Client: Which surface of the target, the FAD assembly factor SdhE from a Deltaproteobacteria bacterium, does this minibinder cover?
Target sequence: MDEERDIIIKKIRFHASKRSSLELELVLNRFLDRCLESFDCDELLSVEKLLSVDDLELSKAIFRKKSPPVEMEHGLWQRILDSIYEDE
Starting binder: QEEEEEEEEGGASESEAEAEEEELERIMHSLLNELRRVRRRKRAGEDAEEVKRETRRIFERYRARLDRIPRRVSARVYRYFLRRMKILFRLL

A model of the two together, with the target as the first chain:
């Protein structure tokens, strides 16, 4: 139960840290640090899909605040953006 | 597909906007290279406060460069680059 979840979370963290773009590495880790423990399994799967998006598309979605580049649960993308852009 | 996009009607201001956007990308590329060096120093265990001061000096220098770029590019493009710099500064 928690073991599968922990494995998925570690995988997500690893892929977020392996980005060739320093910008994306920093913003993804910011988002994960703030939100990852609150996600249910479906949301974790959506995050995995998000991490499969290439750096260019993901960068545009985050820094130009566009629609999510993959299908996500309602409200999840906005939570991701809020976690990145929120100061504290 | 309507492939033929580029009608030659723009002119000098379109070419100048492209040149300014390329300048902004060069500035960001240079900034990212500087920040990668700072990241390596941090991973090597250098004094955390010294690394933070160097990081702040780097961002101040690059923000000044961004602010000197004429606003011939669209406000949307300028805001995009400014947003990227602000995020890097907060998160690094």
């Amino acid at each position: 139960m928690d073991e599968e979840r922990d494995i998925i979370i570690k995988k997500i963290r690893f892929h977020a840290s392996k980005r060739s773009s320093l910008e994306l590495e920093l913003v993804l880790n910011r988002f994960l640090d703030r939100c990852l423990e609150s996600f249910d399994c479906d949301e974790l799967l959506s995050v995995e899909k998000l991490l499969s998006v290439d750096d260019l598309e993901l960068s545009k979605a985050i820094f130009r605040k566009k629609s999510p580049p993959v299908e996500m649960e309602h409200g999840l993308w906005q939570r991701i953006l809020d976690s990145i852009y929120e100061d504290e | 597909q309507e492939e033929e996009e580029e009608e030659e009607e723009g002119g000098a201001s379109e070419s100048e906007a492209e040149a300014e956007e390329e300048e902004l990308e060069r500035i960001m590329h240079s900034l990212l290279n500087e920040l990668r060096r700072v990241r390596r120093r941090k991973r090597a265990g250098e004094d955390a406060e010294e690394v933070k001061r160097e990081t702040r000096r780097i961002f101040e220098r690059y923000r000044a460069r961004l602010d000197r770029i004429p606003r011939r590019v669209s406000a949307r493009v300028y805001r995009y680059f400014l947003r990227r710099m602000k995020i890097l500064f907060r998160l690094l």

Consultant: Its first and third helices cover a mostly helical patch, including target Leu22, Glu23, Leu26, Val27, Phe63 and Arg64. The complexes are models, so every binding outcome is a prediction rather than a measurement.

Client: The first binder mutant has aspartate in place of Glu2 and glutamine in place of Leu24. How does it fare?

Consultant: It is predicted to improve binding, and both substitutions stay. Neither position, in the opening loop or first helix, steadily touches the target before or after, so contacts leave the gain unexplained.

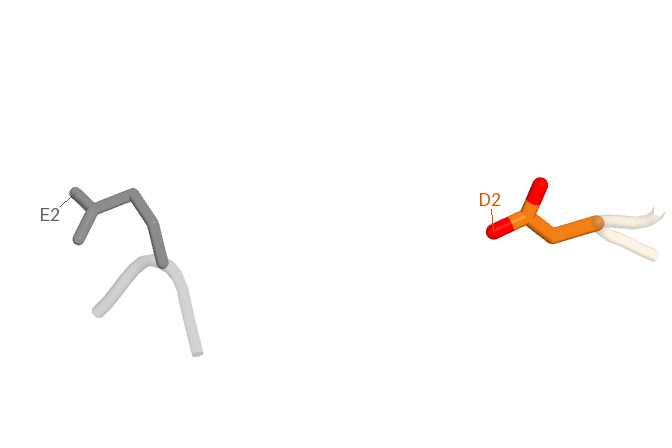
Aspartate in place of Glu2, old binder overlaid on the new pose, with old side chains gray, new ones orange and target residues blue, though none is near enough here. The close-ups each come from a single predicted structure, whose polar contacts are dashed; a bond that most other predictions lack is treated as absent in the text.

Client: What about glycine in place of Arg83, valine in place of Arg84, methionine in place of Leu88 and alanine in place of Leu91?

Consultant: Predicted affinity falls sharply against the best design so far, and no reliable pose emerges. In the third helix, Arg84 pairs with target Glu23, while Leu91 rests on target Leu26, Val27 and Arg30. Shorter side chains probably give up both interactions.

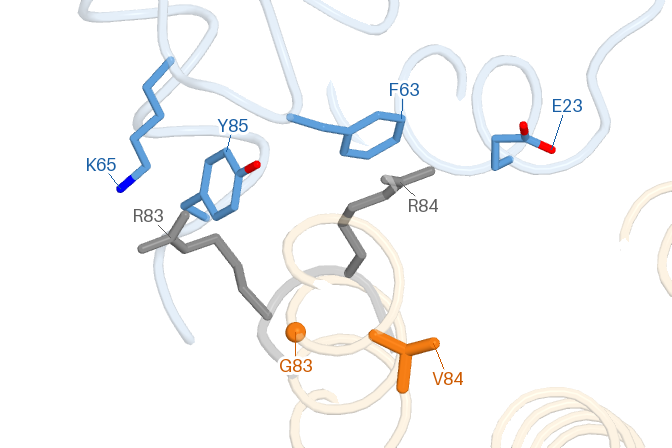
Glycine in place of Arg83 and valine in place of Arg84, with target Glu23, Phe63, Lys65 and Tyr85.

Client: And glutamine in place of Leu32, in the first helix?

Consultant: Predicted affinity rises, and glutamine is kept. Leucine only leans on target Glu23; glutamine hydrogen-bonds to it and to the backbone of target Leu22. An amide seems to suit these polar groups better than a hydrocarbon.

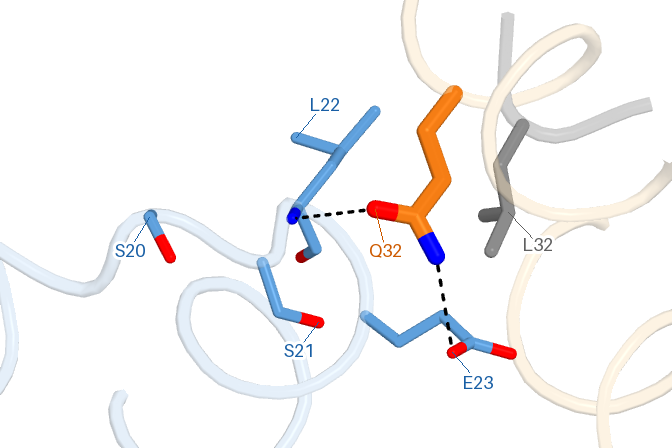
Glutamine in place of Leu32, with target Ser20, Ser21, Leu22 and Glu23.

Client: Arginine in place of Met28, with glutamate in place of Tyr80?

Consultant: The pair is predicted to impair binding greatly. Tyrosine lies against target Phe63 and Arg64. Glutamate trades that packing for a salt bridge to Arg64, which loses its bridge to binder Glu21. Position 28 also loses its faint touch on target Glu23, so the blame may be shared.

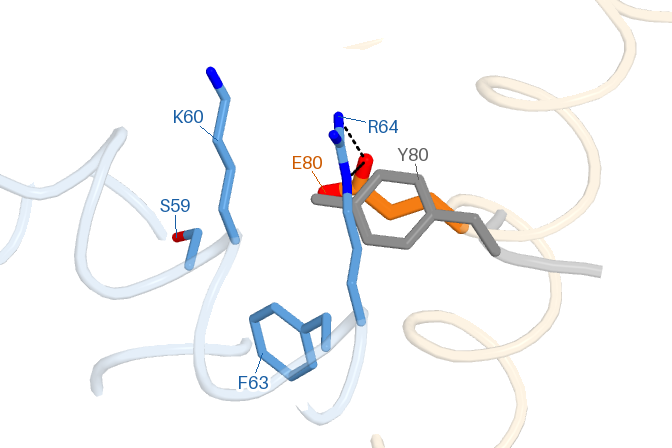
Glutamate in place of Tyr80, with target Ser59, Lys60, Phe63 and Arg64.

Client: How about tyrosine in place of Leu35, lysine in place of Arg39, leucine in place of Ile87 and alanine in place of Leu88?

Consultant: Predicted affinity drops steeply, with no dependable pose. Leu35 and Leu88 cover target Leu22, Ile87 meets target Phe63, and Arg39 pairs with target Glu25. Reshaping so much may spoil the fit.

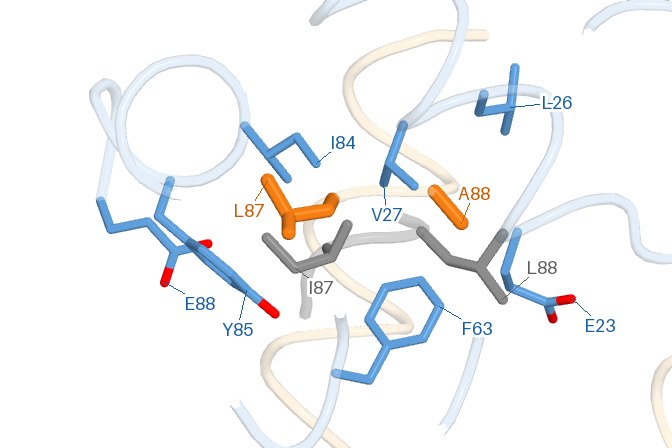
Leucine in place of Ile87 and alanine in place of Leu88, with target residues including Glu23, Val27 and Phe63.

Client: Just leucine in place of Met28?

Consultant: That is predicted to impair binding severely, leaving the pose uncertain. This first-helix methionine only grazes target Glu23, so its contacts do not explain the loss.

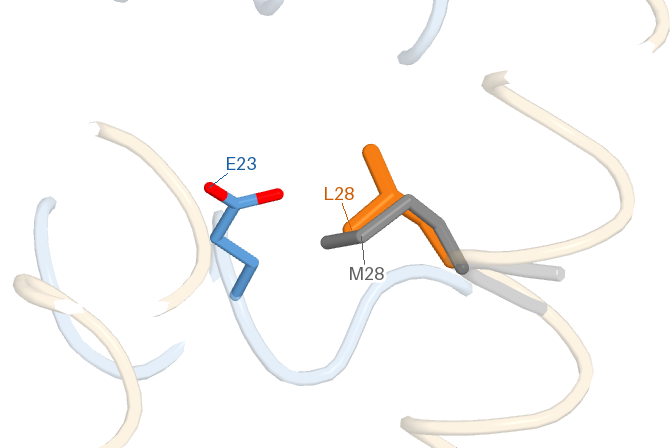
Leucine in place of Met28, with target Glu23.

Client: Serine in place of Gln1, lysine in place of Arg43, arginine in place of Lys86 and valine in place of Leu92?

Consultant: These are predicted to improve binding, and all carry forward. Only terminal position 92 contacts the target, resting on its Leu26 before and after. Binder Gln32 and Arg90 gain hydrogen bonds to the target backbone, which may help, but no single substitution earns the credit.

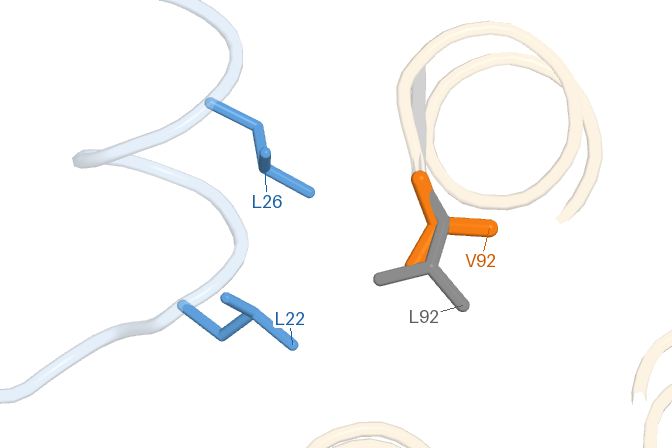
Valine in place of Leu92, with target Leu22 and Leu26.

Client: Alanine in place of Glu7, and methionine in place of Leu35?

Consultant: Predicted affinity rises, making this the best design so far. Position 7 makes no steady contact, and methionine touches target Leu22 less than leucine does. Binder Gln32 loses its backbone hydrogen bonds, but Tyr80 gains a hydrogen bond to target Ser59 and packing on target Lys60, perhaps outweighing the losses.

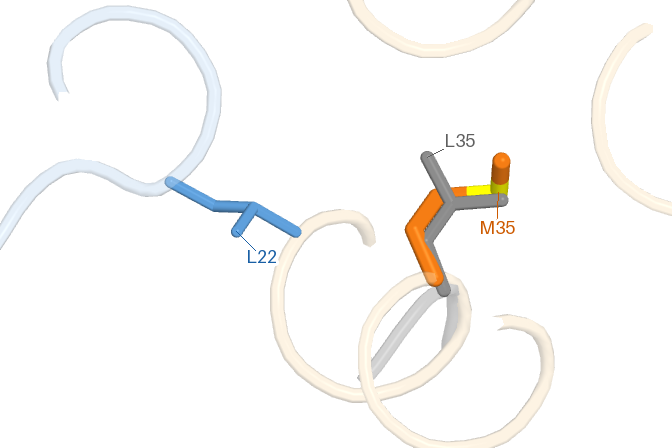
Methionine in place of Leu35, with target Leu22.

Client: What happens with alanine in place of Ser30 and histidine in place of Arg39?

Consultant: Predicted affinity falls a long way. Position 30 stays off the interface. Histidine, shorter and mostly neutral, settles on target Leu22 instead of pairing with target Glu25. Binder Arg36 takes over that salt bridge, apparently without making up the loss, and Tyr80 loses its new contacts.

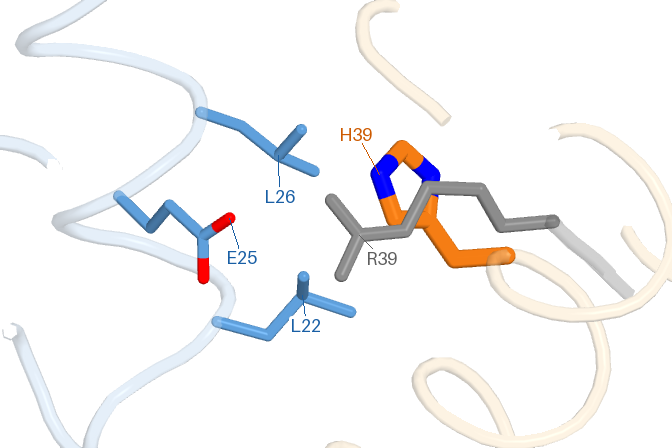
Histidine in place of Arg39, with target Leu22, Glu25 and Leu26.

Client: Methionine in place of Gln32, plus asparagine in place of Tyr80?

Consultant: They are predicted to impair binding heavily. Methionine keeps the packing but loses the hydrogen bond to target Glu23. Asparagine hydrogen-bonds to target Lys66 and the Phe63 backbone, yet lacks the ring's broad coverage. Either loss could matter.

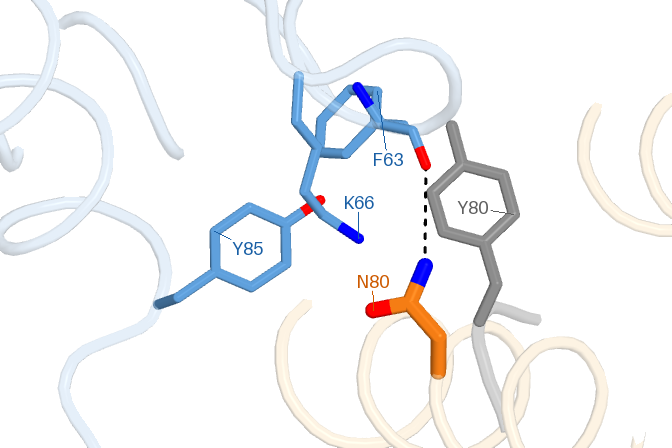
Asparagine in place of Tyr80, old binder overlaid on the new pose, with target Phe63, Lys66 and Tyr85.

Client: Arginine in place of Gln32, aspartate in place of Arg83, glutamine in place of Arg84 and isoleucine in place of Leu91?

Consultant: Predicted affinity plunges, and the model finds no convincing pose. Target Glu23 loses its charged partner, binder Arg84, and aspartate is probably too short to reproduce Arg83's packing on target Phe63 and Tyr85.

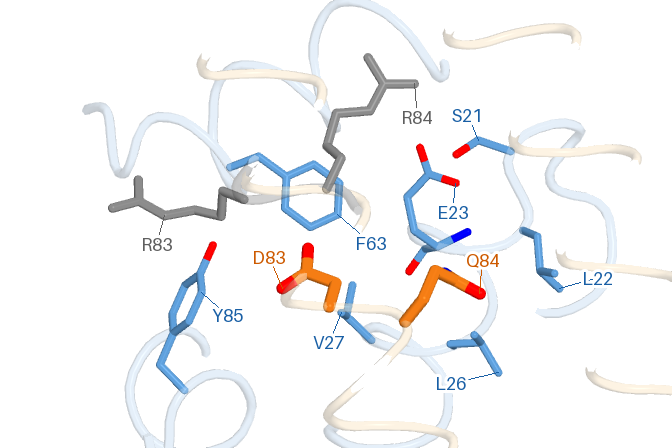
Aspartate in place of Arg83 and glutamine in place of Arg84, overlaid on the earlier pose, with target residues including Glu23, Phe63 and Tyr85.

Client: Valine in place of Glu21, histidine in place of Gln32, leucine in place of Arg83 and lysine in place of Leu88?

Consultant: This mutant is predicted to impair binding badly, with its placement unresolved. Valine cannot keep Glu21's salt bridge to target Arg64, and lysine brings charge where leucine covers hydrophobic target Leu22. Both are plausible costs.

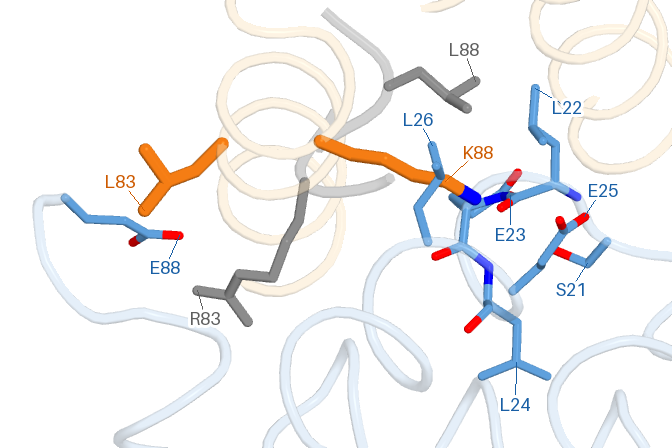
Leucine in place of Arg83 and lysine in place of Leu88, overlaid on the earlier pose, with target residues including Leu22, Glu23 and Glu88.

Client: Histidine in place of Tyr62, with valine in place of Leu88?

Consultant: Predicted affinity falls markedly. The shorter valine still meets target Glu23 but no longer reaches target Leu22. Position 62, in the second helix, has no steady target contact, though it could affect the binder's fold.

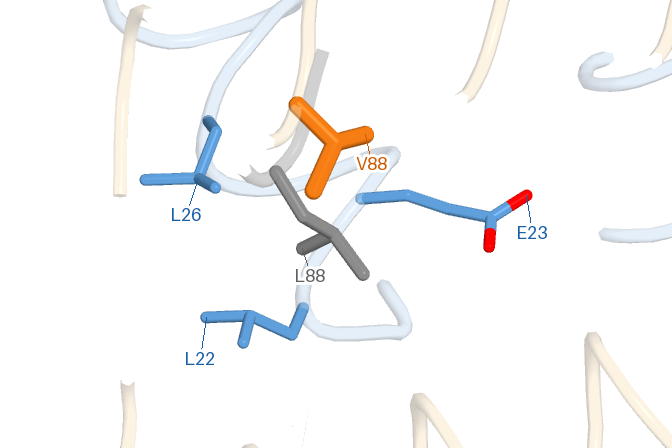
Valine in place of Leu88, with target Leu22, Glu23 and Leu26.

Client: Tyrosine in place of Arg76, tryptophan in place of Tyr80, tyrosine in place of Ile87 and alanine in place of Arg90?

Consultant: The set is predicted to impair binding greatly, and no pose is trustworthy. Bulkier rings may crowd target Phe63 and Arg64, while alanine cannot supply Arg90's salt bridge to target Glu88.

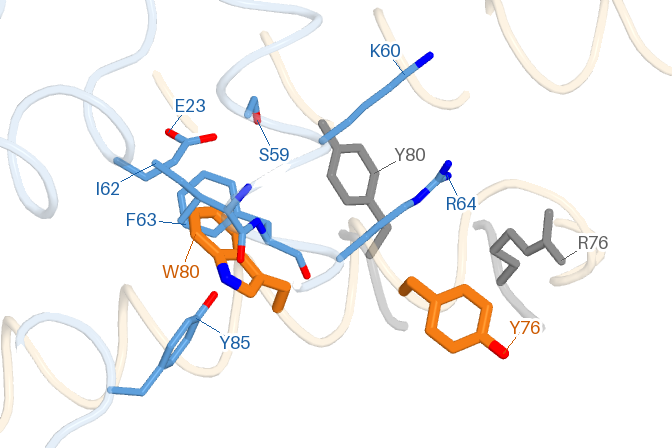
Tryptophan in place of Tyr80 and tyrosine in place of Arg76, overlaid on the earlier pose, with target residues including Ser59, Phe63 and Arg64.

Client: Arginine in place of Tyr80, leucine in place of Arg83, phenylalanine in place of Leu88 and proline in place of Val92?

Consultant: Predicted affinity sinks far, without a credible pose. Arginine may be repelled by target Lys60 and Arg64, where tyrosine packs, and leucine lacks the side-chain donors that let Arg83 hydrogen-bond to the target's Phe63 backbone.

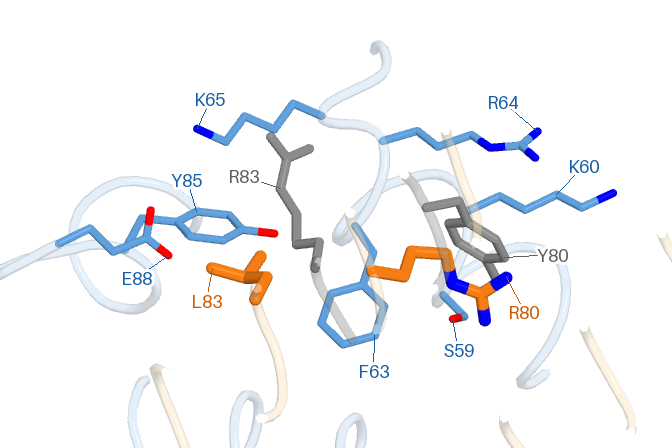
Leucine in place of Arg83 and arginine in place of Tyr80, overlaid on the earlier pose, with target residues including Lys60, Phe63 and Arg64.

Client: Glutamate in place of Asp2, phenylalanine in place of Leu31, glutamate in place of Gln32 and leucine in place of Val92?

Consultant: Together they are predicted to impair binding strongly. Position 32 swaps its hydrogen bond to target Glu23 for a nearby like charge, the likeliest cause. Phenylalanine merely brushes that residue, leucine rests on target Leu26, and position 2 stays clear.

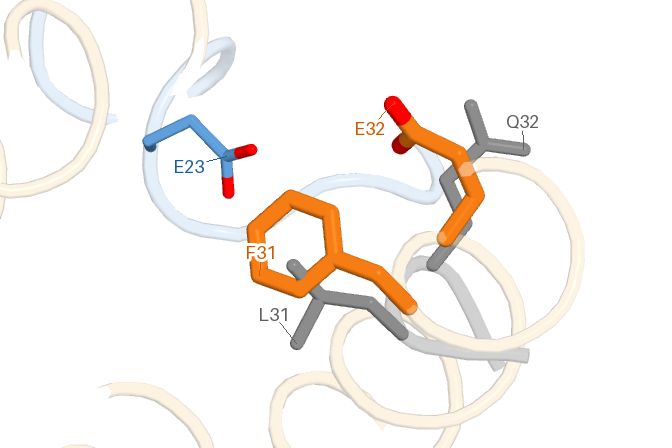
Glutamate in place of Gln32 and phenylalanine in place of Leu31, old binder overlaid on the new pose, with target Glu23.

Client: Which design comes out best overall?

Consultant: The mutant that adds Ala7 and Met35, retaining Ser1, Asp2, Gln24, Gln32, Lys43, Arg86 and Val92. Its predicted affinity is far above the starting binder's, and its modelled interface is confident.
Final binder: SDEEEEAEEGGASESEAEAEEEEQERIMHSLQNEMRRVRRRKKAGEDAEEVKRETRRIFERYRARLDRIPRRVSARVYRYFLRRMRILFRLV

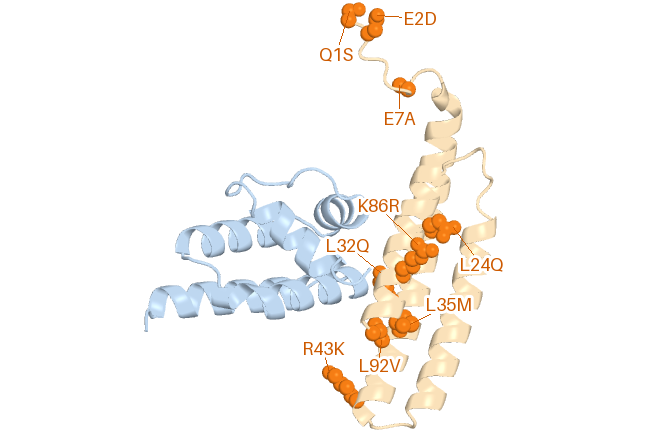
The final complex, target pale blue and binder pale orange, with side chains differing from the start as orange spheres.

Client: So what does this target want from a binder?

Consultant: The predictions favor a neutral hydrogen-bonding side chain, Gln32, and a positive one, Arg84, beside target Glu23. They favor Tyr80's ring and hydroxyl along target Ser59, Lys60, Phe63 and Arg64, with Arg83 reaching the Phe63 backbone. Hydrophobic Ile87, Leu88 and Leu91 cover target Leu22, Leu26, Val27 and Phe63, while binder Glu21, Arg39 and Arg90 pair with target Arg64, Glu25 and Glu88, respectively.

They disfavor an acid at binder position 32, losing the tyrosine at 80, shortening Leu88 or Arg39, and replacing Met28. Only glutamine at 32 and leucine at 28 appear as lone substitutions, so the other preferences are inferences from combined changes.